# Reading the interface of a minibinder for a Burkholderia protein

The target is a Burkholderia protein, or possibly one domain of it, from the genome sequence KY49.ctg7180000000014_quiver.

Target: MPALATGEPLAFYRDDRVPDWLAPLLTNVSRIWRGPPAPPATLERCTTAGRFRFKAYRFADAGAMRRKFAIVIYIEHFPPLELEIERLGFRLGLTERQRELCTQLVLGRSHCEIARCLALRDSTVVDHVRKIYRKLDVHNHDELRSVFRLGALG

Starting binder, 76 residues: DDDDDLEEFLEFLEYFAERGARIRIEFEADTGSPRVEIEPDGDDAEAVDPDVPRRFAESPLVRRLVRALARIARSA

The binder's first strand pairs with the target strand running from Phe69 to Ile75. Beside it, binder helix 1 lies against the target's Phe52 and Phe54, while helix 3 covers the target's Leu26 and Trp33.

Every structure and change in binding here is computed, not measured. Each design mutates the incumbent, the best binder so far.

## The strand edge

Problem: Could you check whether I23V gives the target a stronger partner than the incumbent?

Solution: No, an equivalent one is predicted, so the starting binder stays. Like isoleucine, valine suits a strand, and it keeps both the backbone hydrogen bond and the side-chain contact with the target's Ile75.

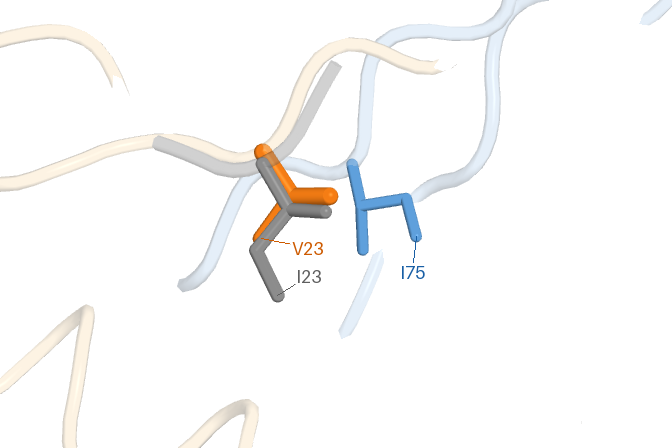
I23V beside the target's Ile75, with the old side chain gray, the new one orange and target residues blue. In every panel, a dashed line is a polar contact in that particular model; some don't hold up in repeat predictions, and the text doesn't count them.

Problem: Does R22S favour binding or disfavour it?

Solution: It favours it in the prediction, and becomes the incumbent. Both side chains rest against the target's Tyr74, while the binder's Ala73 gains a backbone hydrogen bond to target Trp33. A smaller residue may let the strand settle, though the contacts give no clear cause.

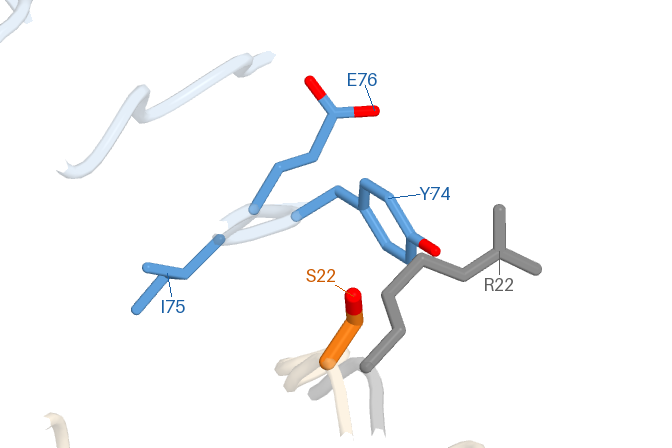
R22S with the target's Tyr74, Ile75 and Glu76.

## Helix 1 and the aromatic patch

Problem: How would you characterise the effect of L10W, E58R and S75A on binding?

Solution: Favourable: predicted binding improves, and all three carry forward. The binder's Leu10 only grazes target Arg45 and Thr47, whereas tryptophan lies against both and reaches Trp21, Phe52 and Phe54. Binder position 58 stays clear of the target, and 75 brushes its Arg34 either way. A broad ring filling an aromatic hollow is the likeliest explanation, but L10W is not tested alone.

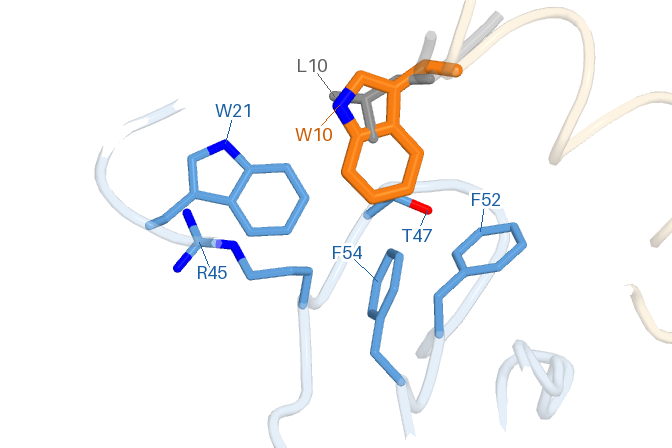
L10W among the target's Trp21, Arg45, Thr47, Phe52 and Phe54.

Problem: Where does the variant with F9Y, L13I and A75Q land relative to the incumbent?

Solution: Far below it in predicted binding. The binder's Tyr9 keeps target Phe54, but Ile13 trades that ring for His77, and Gln75 drifts from target Arg34. The binder repositions, pulling its Trp10 off target Trp21 and Arg45. Isoleucine's early branch may fit this helix poorly, though the blame cannot be divided.

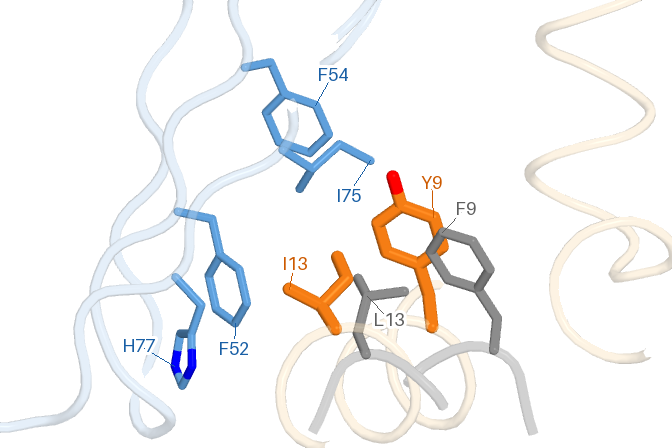
L13I and F9Y with the target's Phe52, Phe54, Ile75 and His77.

## The strand face and helix 3

Problem: Would the R24G variant outcompete the incumbent for the target?

Solution: No, it is predicted to lose. The binder's Arg24 hydrogen-bonds to target Tyr57 and stretches across Val72 and Tyr74. Glycine gives up that bond and cover, and its flexibility probably loosens the strand.

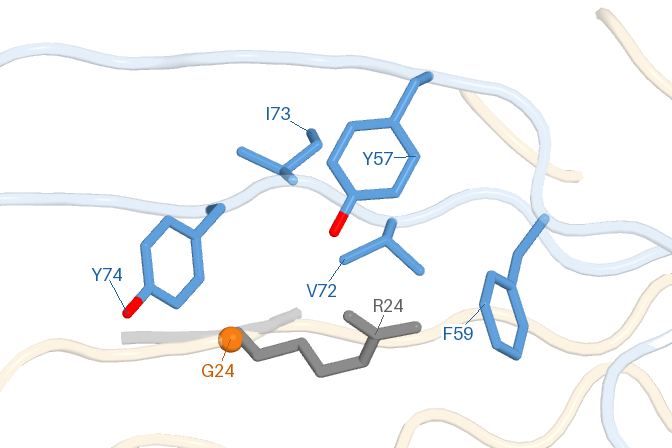
R24G with the target's Tyr57, Val72 and Tyr74.

Problem: Do F9I, A29G and I72K give the target a stronger partner?

Solution: No, a far weaker one is predicted. Binder position 9 loses target Phe54, and Gly29 keeps its backbone bond to target Phe69 but leaves Trp33. The binder's Ile72 nestles among target Leu26, Ser30, Trp33 and Ile71; lysine instead meets Val29 and hydrogen-bonds to Ser30. A charge probably suits this greasy patch badly, but all three mutations shed nonpolar contact.

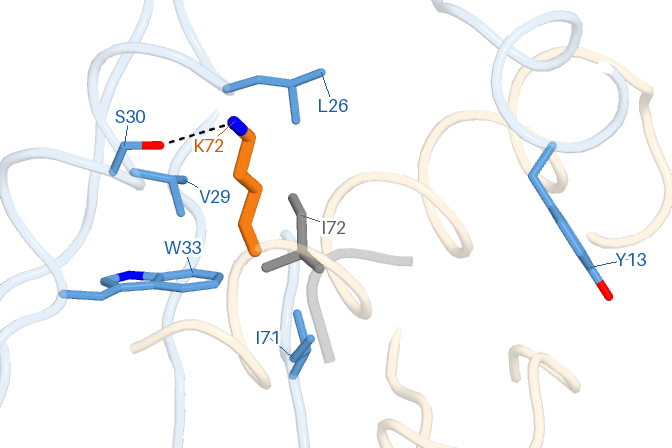
I72K with the target's Leu26, Val29, Ser30, Trp33 and Ile71.

Problem: Does A75S favour binding or disfavour it?

Solution: Neither, the prediction suggests, so Ala75 stays in the binder. Both small residues merely skim the target's Arg34. This reversal implies that S75A added little to the earlier gain.

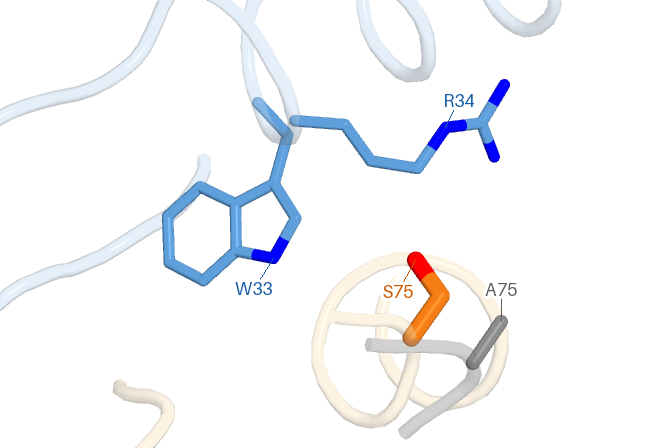
A75S near the target's Trp33 and Arg34.

Problem: What effect do D30W, R35W and A75D have on binding?

Solution: An unfavourable one: predicted binding suffers. The binder's Asp30 forms a salt bridge with target Arg66, which tryptophan exchanges for contact with Phe69. Binder position 35 remains away from the target, and Asp75 only brushes its Arg34. The broken charge pair is a plausible cause, though not an isolated one.

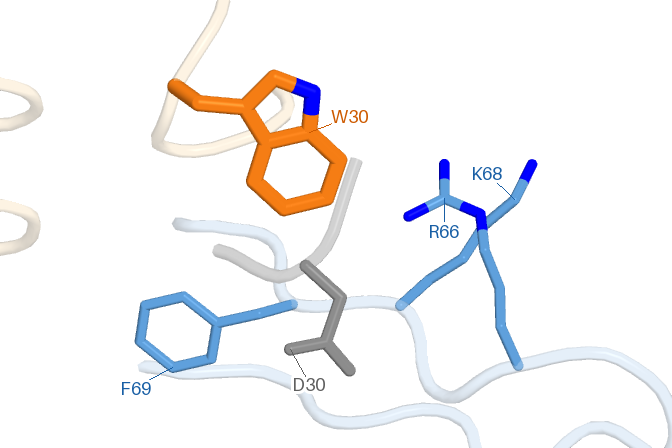
D30W with the target's Arg66, Lys68 and Phe69, the old binder laid onto the new pose.

## The start of helix 1 and the paired strand

Problem: Where does the L6E variant land relative to the incumbent?

Solution: On par in predicted binding, so it is not kept. The binder's Leu6 hardly reaches target Pro19 and Trp21, while glutamate leans on both and hydrogen-bonds to Trp21. The cost of taking a charge out of water may cancel the gain.

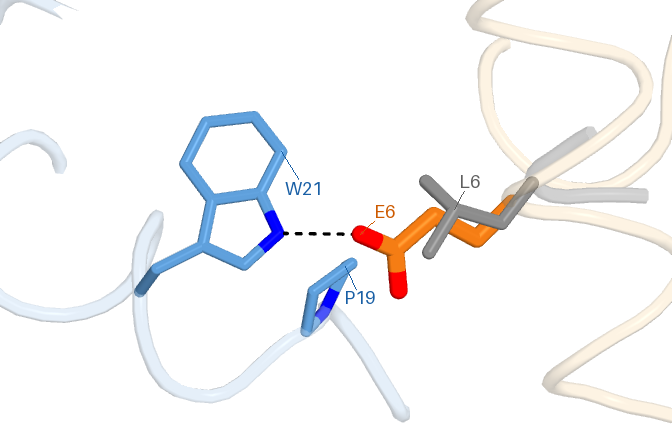
L6E beside the target's Pro19 and Trp21.

Problem: Would the E28L variant outcompete the incumbent?

Solution: No, it would be expected to lose. The binder's Glu28 lies along target Lys68, whereas leucine turns to Ala70. No salt bridge appears, but an acid may still suit this basic stretch better than a hydrocarbon.

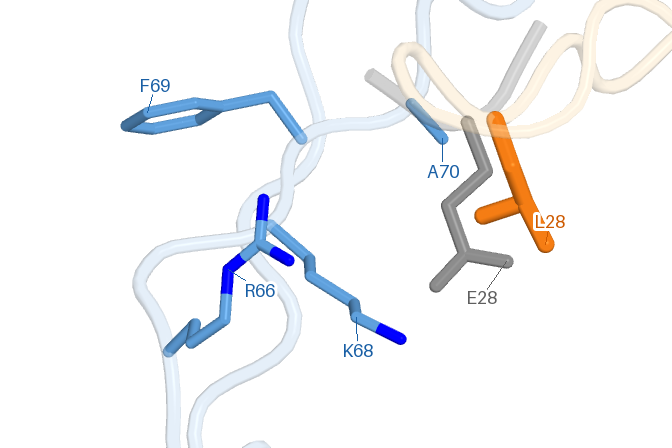
E28L with the target's Arg66, Lys68, Phe69 and Ala70.

Problem: Could you check whether I25V makes a stronger partner?

Solution: No, a weaker one, as modelled. The backbone bond to target Ile73 survives, yet the binder's Leu65 loses target Leu22 and its Ile72 loses target Ile71. The missing methyl group may help seat helix 3, so a trim tolerated at binder position 23 proves costly here.

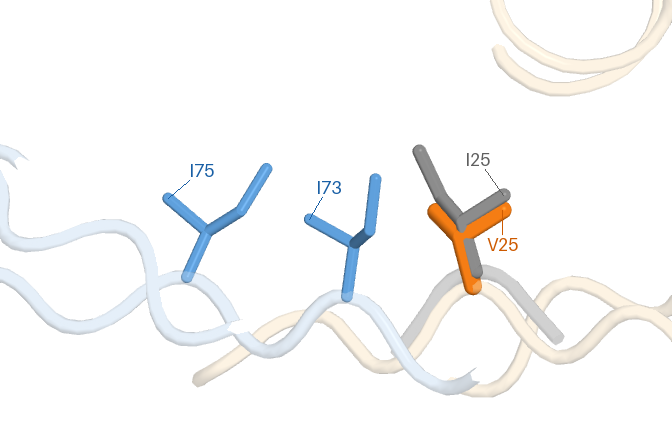
I25V with the target's Ile73 and Ile75.

## The flanking helices and their neighbours

Problem: Do F9I, R35W and L61W favour binding or disfavour it?

Solution: They strongly disfavour it in the prediction. Binder position 9 lets go of target Phe54, and 35 still contacts nothing on the target. Binder position 61 moves from target Pro19 to Leu22 and Phe54, and the binder sits differently. The new ring at 61 evidently cannot offset whatever the combination costs.

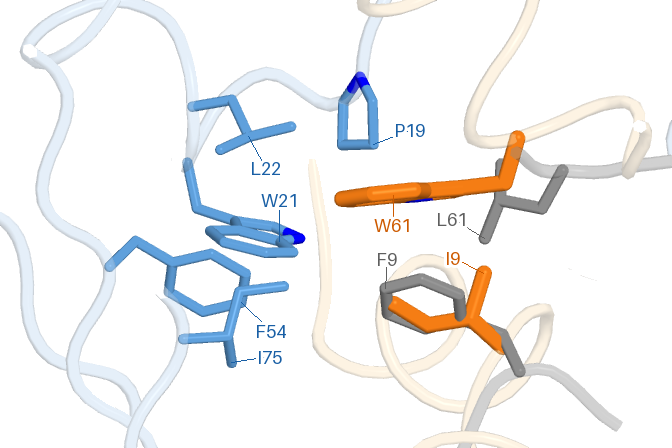
L61W and F9I with the target's Pro19, Trp21, Leu22 and Phe54.

Problem: How would you characterise the effect of W10F, F12Y and S22R?

Solution: Very unfavourable: predicted binding drops sharply. The binder's Phe10 keeps most of tryptophan's neighbours but misses target Phe54, as does binder Leu13. Binder position 12 stays off the interface, and Arg22 still meets target Tyr74. The smaller ring may underfill the hollow, but this design also undoes the helpful R22S.

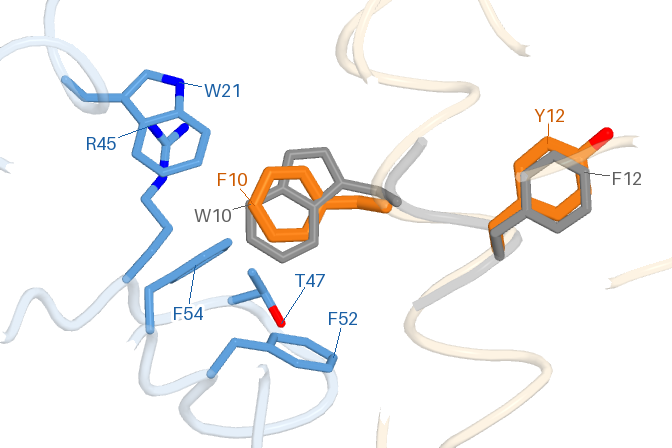
W10F and F12Y with the target's Trp21, Arg45, Thr47, Phe52 and Phe54.

Problem: Where does the variant with F9L, E28D and R35E land?

Solution: Far below the incumbent in predicted binding. The binder's Leu9 meets target Trp21 instead of Phe54, the shorter Asp28 scarcely reaches target Lys68, and Glu35 stays clear of the target. Lost reach at 9, 28 or both may be responsible.

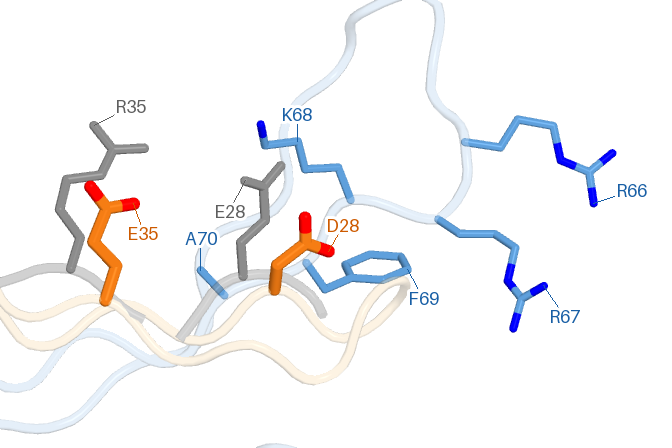
E28D and R35E with the target's Arg66, Arg67, Lys68 and Phe69.

Problem: Would the variant with I23F, R71F and A75W outcompete the incumbent?

Solution: No, it is predicted to lose heavily. The binder's Phe23 retains target Ile75, and its Trp75 gains target Ala5 and Arg34. Binder Phe71 finds target Phe12 and Tyr13 but forfeits the salt bridge to Asp16. Several strand contacts with target Tyr57 and Tyr74 also vanish, so the added bulk may disturb the fit.

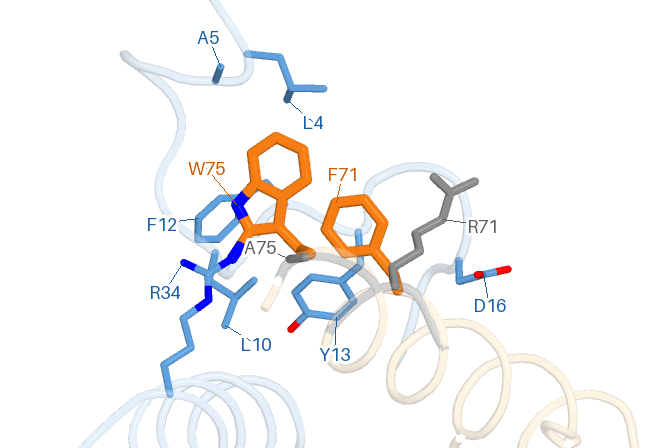
A75W and R71F with the target's Ala5, Phe12, Tyr13, Asp16 and Arg34.

Problem: Do W10V, I25V and L61Q give the target a stronger partner?

Solution: No, a much weaker one is predicted. The binder's Val10 only skims target Ala49 and Phe52, its Val25 keeps the backbone bond to target Ile73, and its Gln61 leaves target Pro19. The binder moves on the site. I25V is already unfavourable alone, and emptying the aromatic hollow probably adds to the loss.

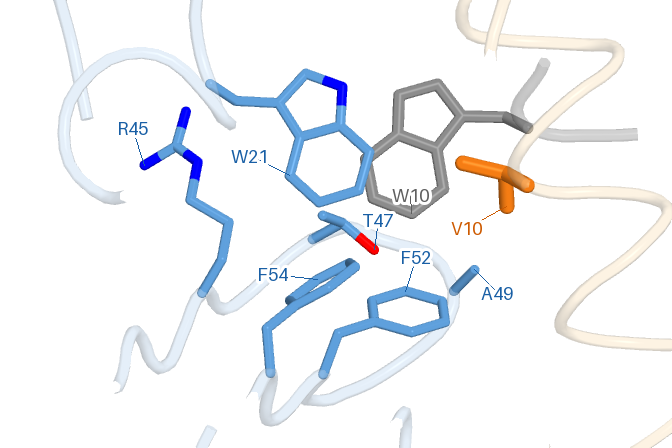
W10V with the target's Trp21, Arg45, Thr47, Ala49, Phe52 and Phe54.

## The whole interface

The best design carries L10W, R22S, E58R and S75A. It is predicted to bind far better than the start, with a confidently modelled interface.

Final binder: DDDDDLEEFWEFLEYFAERGASIRIEFEADTGSPRVEIEPDGDDAEAVDPDVPRRFARSPLVRRLVRALARIARAA

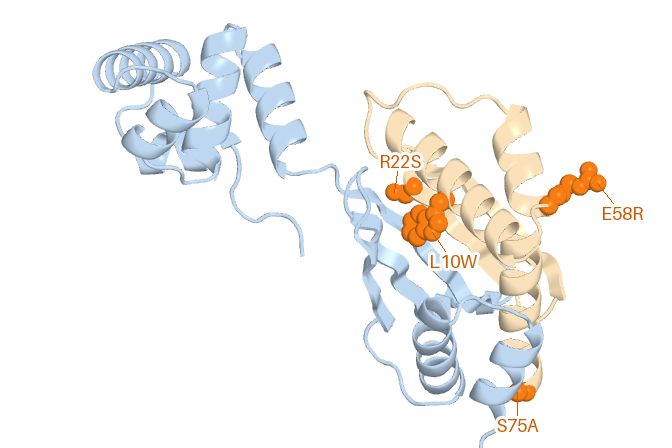
The final complex, with the target pale blue, the binder pale orange and side chains that differ from the start as orange spheres.

## What this target wants

The predictions favour a binder strand paired with target Phe69 through Ile75. Along it, they prefer serine to arginine at 22, accept isoleucine or valine at 23, and favour Arg24, Ile25 and Glu28, each supported by a single mutation.

Evidence for the helices comes mostly from combined mutations. It favours Trp10 in the target's aromatic hollow, with binder Phe9 and Leu13 against target Phe54. Nonpolar Leu61 and Ile72 on the binder suit the target's Pro19 and its Leu26 and Trp33 patch. Binder Asp30 and Arg71 supply matching charges for target Arg66 and Asp16.

The predictions argue against shrinking these anchors, putting charge in the nonpolar patch, or trading salt bridges for aromatic bulk. At the margins, binder position 6 accepts leucine or glutamate and 75 accepts alanine or serine, so extra contact alone is no reason to expect tighter binding.